# A minibinder against a DUF2533 protein, one side chain at a time

Our target is a DUF2533 family protein from the Bacillaceae, possibly a single domain of it. The site runs along a helix near its N-terminus, hydrophobic toward one end and polar toward the other, and takes in a nearby loop.

Here is the target: MSVHLQIADQIKKHRQAQKQFQQMDQKREAAIEKAVSEAKQGKPFTTTAINRITEEMNQLAKLYQLPTRKLVTVEMVKTYALRMQK

And here is our starting binder, 94 residues long: SVAARLKSPPFQRIIVLIASLLSLADDDGKLEKFFDETFSDIIDVLMNPNAKASDFKGILDDLRKQYNKVSSPKIKKLIAELISTVKKLADSVQ

A model of the two together, with the target as the first chain:
Amino acid sequence: MSVHLQIADQIKKHRQAQKQFQQMDQKREAAIEKAVSEAKQGKPFTTTAINRITEEMNQLAKLYQLPTRKLVTVEMVKTYALRMQK
Amino acid sequence: SVAARLKSPPFQRIIVLIASLLSLADDDGKLEKFFDETFSDIIDVLMNPNAKASDFKGILDDLRKQYNKVSSPKIKKLIAELISTVKKLADSVQ
């Protein structure tokens, strides 16, 4: 088996993982925006969905040398909501 | 050995960097072709058991030219890291 073919397969797997990571990051950003919007309106919100995505992204990041993301706390969402009002 | 070079940390990092650059260049066929050819050239040097650090000179020169052409900060940062990592790989073939 050609070394070029074996390494081309590794590149393909890394690209697929990076695309998946980017798609998860888009979903994570949307979940953060939703939680921030709810916080601005004084509505109840959680960070559970945000952090489920964050954990999955960090698992993938370990395997493919991608940047990790911090878990998002309720306090962080409240802080973001205050900054966005100004 | 050739097998050891292909398992080396700098080469493994190059795989990650090239994958990232190809994904960022997805909508720019000329840039995508450049990174495909750059990666193929790196492999060709590593497959030569008599390879020397100087065999990477053309690859490094082309990367520096590409660095100066691109305007995206994300792509520039990755090309800069790729240049640094190719230098490390070149040193490791001595």

The binder works mainly through its second and third helices, covering target Val3, Ile7 and Ile11 and reaching along to target His14, Arg15 and Gln18. We compare each mutant with the baseline, meaning the best design so far. Every structure and outcome here comes from computation, with nothing measured at the bench.

## The polar edges

We begin with Asp44Thr, in the binder's third helix, where the aspartate hydrogen-bonds to target His4. Relative to the baseline, the mutation is predicted to disfavor complex formation. No reliable bound structure emerges, so we can only infer that threonine lacks the reach or charge to partner that histidine. We keep Asp44.

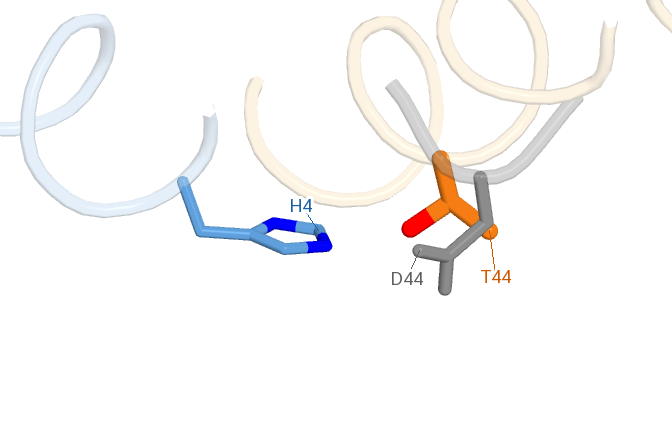
Binder Asp44Thr beside target His4, with the old side chain in gray, the new one in orange and the target in blue. In every panel, a dashed line is a polar contact in that particular model; a bond that most other predictions lack is treated as absent in the text.

Next is Arg13Lys, in the second helix, where the arginine just grazes target Gln65. If lysine goes in, binding is expected to weaken. Again the complex is too uncertain to read. The charge is unchanged, so arginine's length or hydrogen-bonding head may matter, though so faint a contact explains little. Arg13 stays.

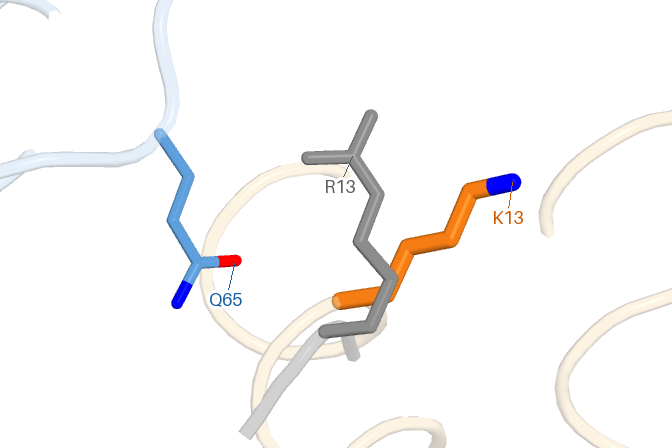
Binder Arg13Lys beside target Gln65.

Farther along that helix we try Ser23Asn, replacing a serine that only brushes target Arg15 and Gln18. Compared with the baseline, this mutant shows a large gain in predicted affinity. Asn23 hydrogen-bonds to both residues and to the backbone of Arg15, and rests against target Arg15 and Lys19. Binder Arg13 gains a hydrogen bond to the target's Gln65 backbone, and binder Ala19 meets Arg15, although binder Asp26 loses its salt bridge to that arginine. The longer amide probably reaches partners that serine cannot. This becomes our baseline.

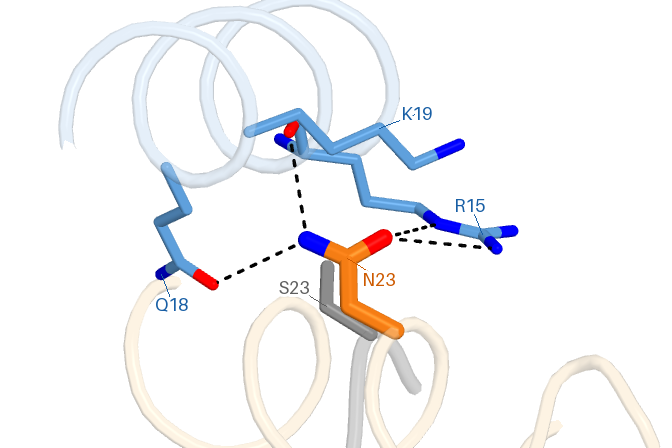
Binder Ser23Asn with target Arg15, Gln18 and Lys19.

## The central contact and the third helix

Now consider Ala19Leu. This second-helix alanine lies against target His14 and Arg15. The predicted verdict is a major setback. No dependable complex is modelled, and the likely reason is that the helices sit too close here to admit leucine. We retain the alanine.

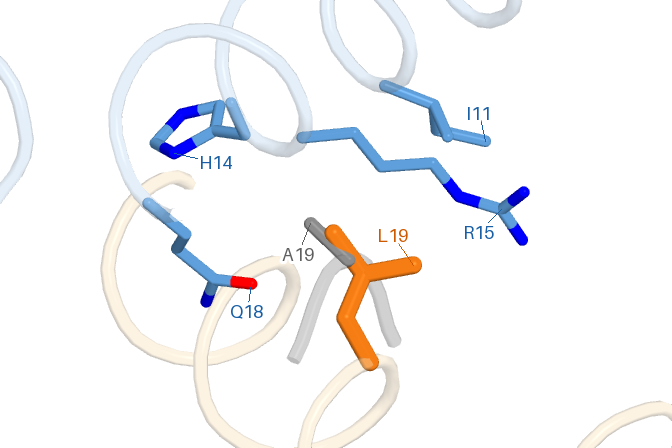
Binder Ala19Leu among target Ile11, His14, Arg15 and Gln18.

On the third helix we evaluate Phe39Ile, where the ring contacts target Ile7 and Ile11. The result is a tighter predicted binder than the baseline. Isoleucine keeps both contacts. Around it, binder Leu6 picks up target Val3, binder Ile15 picks up target Ile7, and the Asp26 salt bridge returns, while binder Ile18 leaves target Ile11. A smaller hydrophobic side chain may let its neighbors settle more closely. We carry Ile39 forward alongside Asn23.

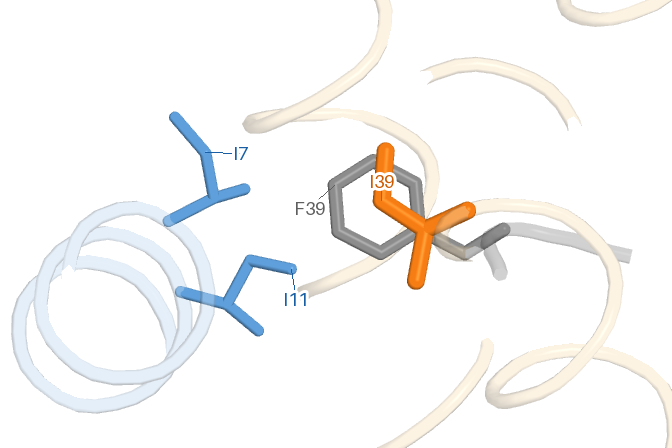
Binder Phe39Ile with target Ile7 and Ile11.

Next door is Ser40Met, at a serine that hardly reaches target His4. In the predictions, this appears neutral. Methionine does lie against the histidine, and binder Glu32 forms a salt bridge with target Arg15. Perhaps these contacts are too exposed to add much. The baseline stands.

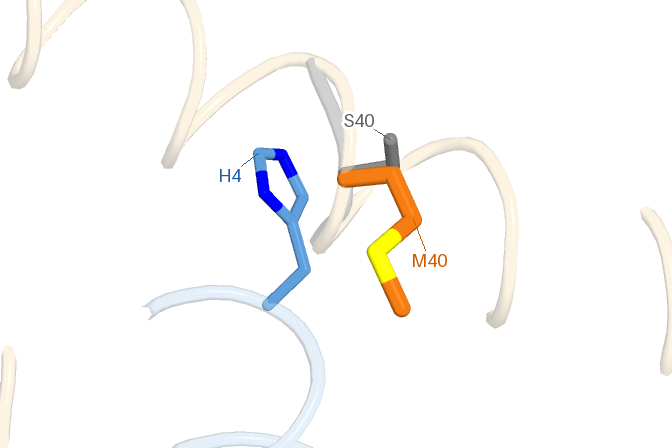
Binder Ser40Met beside target His4.

With Ala19His, we return to the methyl group facing target His14 and Arg15. Relative to the baseline, histidine seems to strongly disfavor the modelled complex, and no trustworthy arrangement emerges. A polar ring and a greasy leucine fare alike, which points to size as the problem. Ala19 remains.

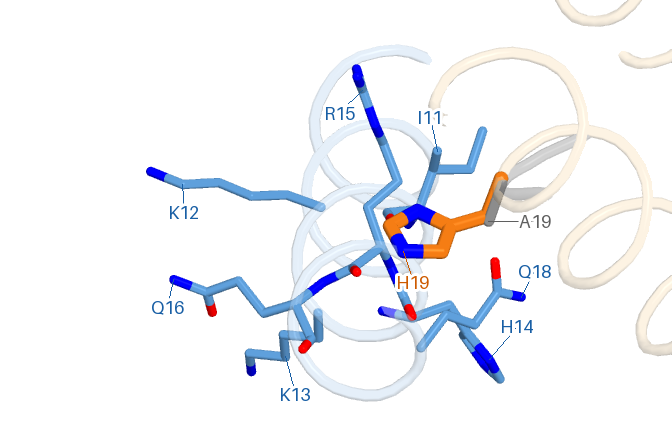
Binder Ala19His, laid onto the earlier design's pose, with target residues including Ile11, His14, Arg15 and Gln18.

Back on the third helix, Ile43Val trims a side chain that touches target His4 and Ile7. With valine in place, predicted binding stays about the same. Both contacts survive, although binder Ile15 slips off target Ile7. The extra carbon looks dispensable, but with nothing gained we keep isoleucine.

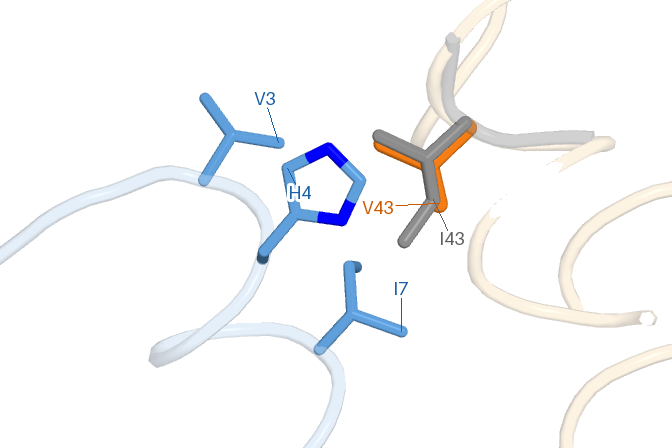
Binder Ile43Val with target Val3, His4 and Ile7.

Ile43Trp puts a double ring in that same spot beside target His4 and Ile7. Against the baseline, this mutant shows a loss of computed affinity. Tryptophan contacts target Val3 and Ile7, but binder Ile15 and Ile39 both lose Ile7, and binder Asp44 loses its bond to His4. The bulk plausibly pries its neighbors away, so Ile43 stays.

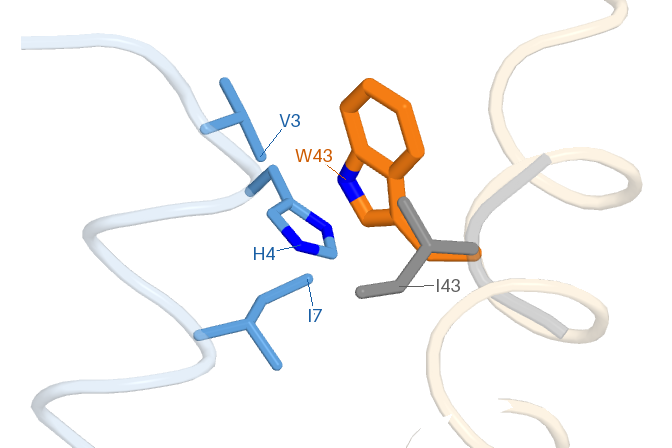
Binder Ile43Trp with target Val3, His4 and Ile7.

## Around target Arg15

Asn23Tyr replaces the amide that hydrogen-bonds to target Arg15 and Gln18 and leans on target Lys19. In short, the prediction is a severe setback. Tyrosine lies against Gln18 and Lys19 and bonds to target Gln22, but the asparagine's hydrogen bonds are gone. Binder Ile15 also loses target Ile11 and His14, and binder Val16 loses a backbone hydrogen bond with Gln18. New contacts from binder Ala19 to target Ile11 and binder Glu32 to target Arg15 evidently fail to compensate. The position seems to suit a compact amide, and we keep it.

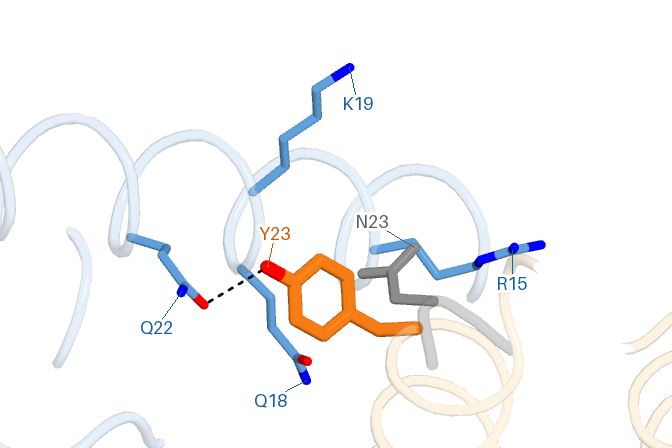
Binder Asn23Tyr with target Arg15, Gln18, Lys19 and Gln22.

One residue earlier we test Leu22Arg. The leucine rests on target Arg15 and shares a backbone hydrogen bond with it. The resulting binder is modelled to be about as tight as the baseline. That bond disappears and two positive charges come close, yet the new arginine still lies along Arg15, and binder Ile18 regains target Ile11. Its long hydrocarbon stem may stand in for leucine. We stay with Leu22.

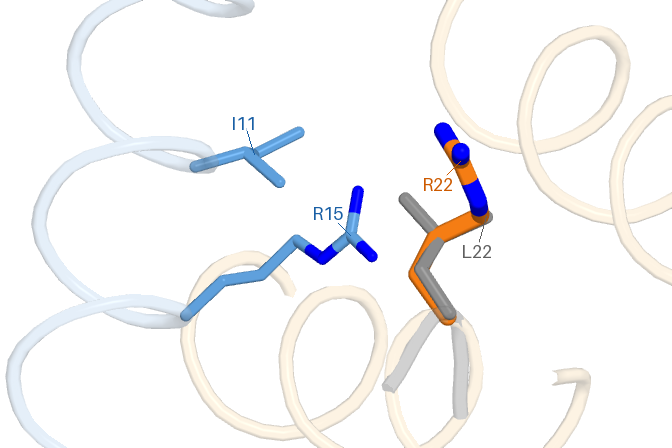
Binder Leu22Arg with target Ile11 and Arg15.

## The hydrophobic strip and its border

Phe11Gly removes a second-helix ring that sits on target Ile7. By the computation, this appears to compromise binding. Glycine makes no stable contact. Binder Leu6 shifts from target Val3 to Ile7, and binder Ile15 loses target Ile7 and His14. Binder Gln12 and Val16 find target Gln10 and His14, respectively, but probably cannot make up for the missing ring. Glycine may also loosen the helix. Phe11 stays.

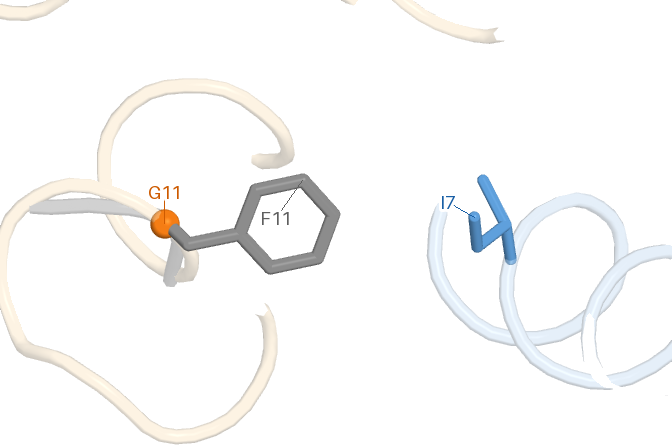
Binder Phe11Gly beside target Ile7.

Leu22Phe revisits the leucine lying against target Arg15. Relative to the baseline, it seems to leave predicted complex formation unaffected. The ring touches target Ile11 as well as Arg15, without the backbone hydrogen bond. Quite different side chains can apparently supply enough surface here, and the baseline is unchanged.

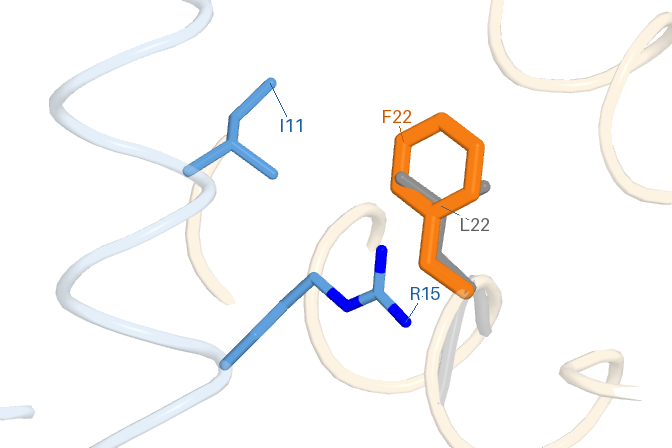
Binder Leu22Phe with target Ile11 and Arg15.

Phe11Tyr adds a hydroxyl to the ring on target Ile7. If we introduce it, binding is predicted to weaken. Tyrosine still touches Ile7, but binder Ile15 and Ile39 no longer do, and binder Leu6 leaves target Val3. Binder Ser40 does gain a hydrogen bond to target His4. Together with the glycine result, this suggests a snug, nonpolar space that phenylalanine fits, so we keep it.

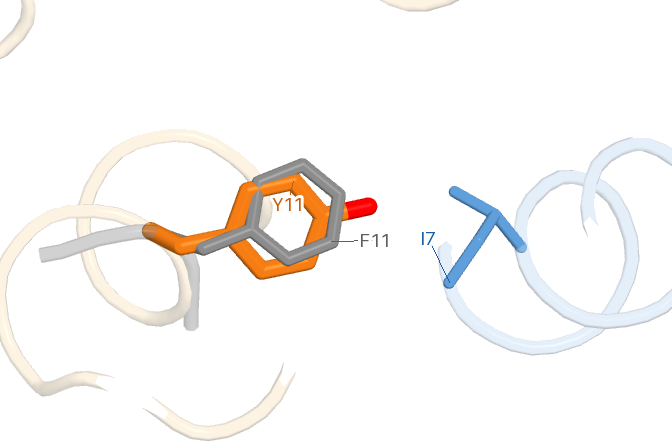
Binder Phe11Tyr beside target Ile7.

A helical turn away, Ile15Val shortens a side chain spanning target Ile7, Gln10, Ile11 and His14. Compared with the baseline, the mutant shows essentially no change in predicted affinity. Valine holds only Gln10 and Ile11, while binder Val16 takes up His14, which may offset the loss. We retain Ile15.

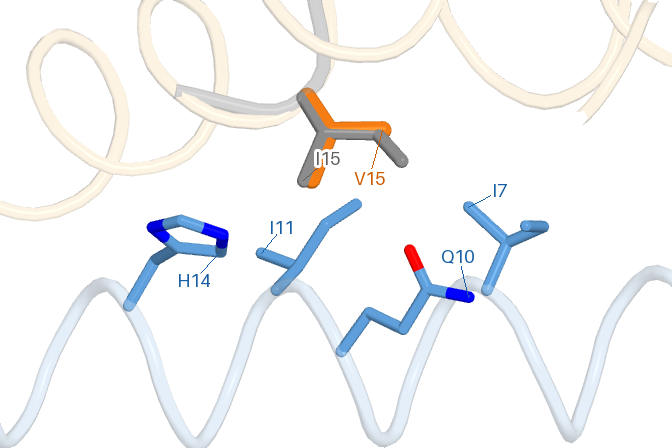
Binder Ile15Val with target Ile7, Gln10, Ile11 and His14.

Glu32Gln removes a negative charge from the third helix, at a residue in only glancing contact with target Arg15. The computed verdict is a neutral change. Glutamine is just as marginal a partner, suggesting that this charge contributes little. Glu32 stays.

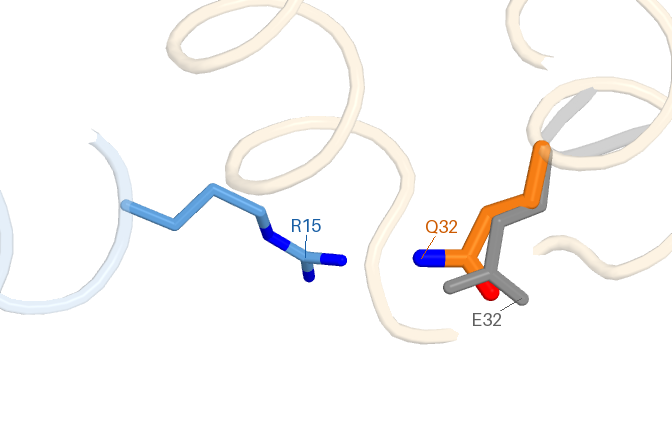
Binder Glu32Gln beside target Arg15.

## The whole interface

The best design of the series carries Ser23Asn and Phe39Ile. It is predicted to bind far better than the start, and its interface is modelled with confidence.

Here is its sequence: SVAARLKSPPFQRIIVLIASLLNLADDDGKLEKFFDETISDIIDVLMNPNAKASDFKGILDDLRKQYNKVSSPKIKKLIAELISTVKKLADSVQ

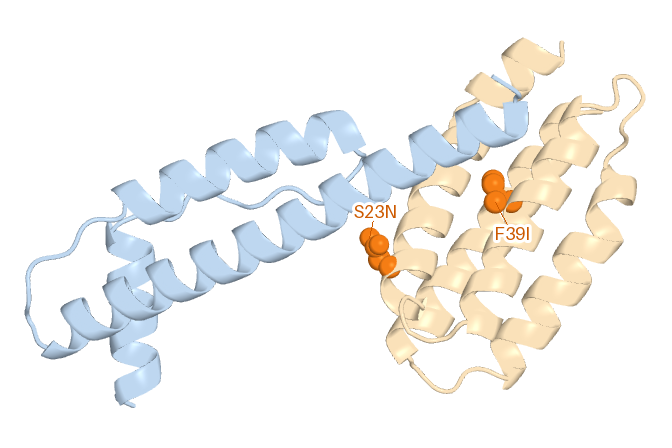
The final complex, with the target in pale blue, the binder in pale orange, and the side chains from Ser23Asn and Phe39Ile as orange spheres.

So what does this target want? Over target Val3, Ile7 and Ile11, the predictions favor a closely fitted hydrophobic surface, built from binder Leu6, Phe11, Ile15, Ile39, Ile43 and Met47. They prefer phenylalanine at 11 and isoleucine over phenylalanine at 39, and they accept valine at 15 or 43.

At target Arg15 and Gln18, they favor a compact hydrogen-bonding amide, binder Asn23, with a small Ala19 one turn away. At the edges they favor keeping binder Asp44 for target His4 and binder Arg13 for target Gln65, while binder positions 22, 32 and 40 tolerate the alternatives tried. What they warn against is extra bulk at 19, a large aromatic ring at 23 or 43, and either removing the ring at 11 or giving it a hydroxyl.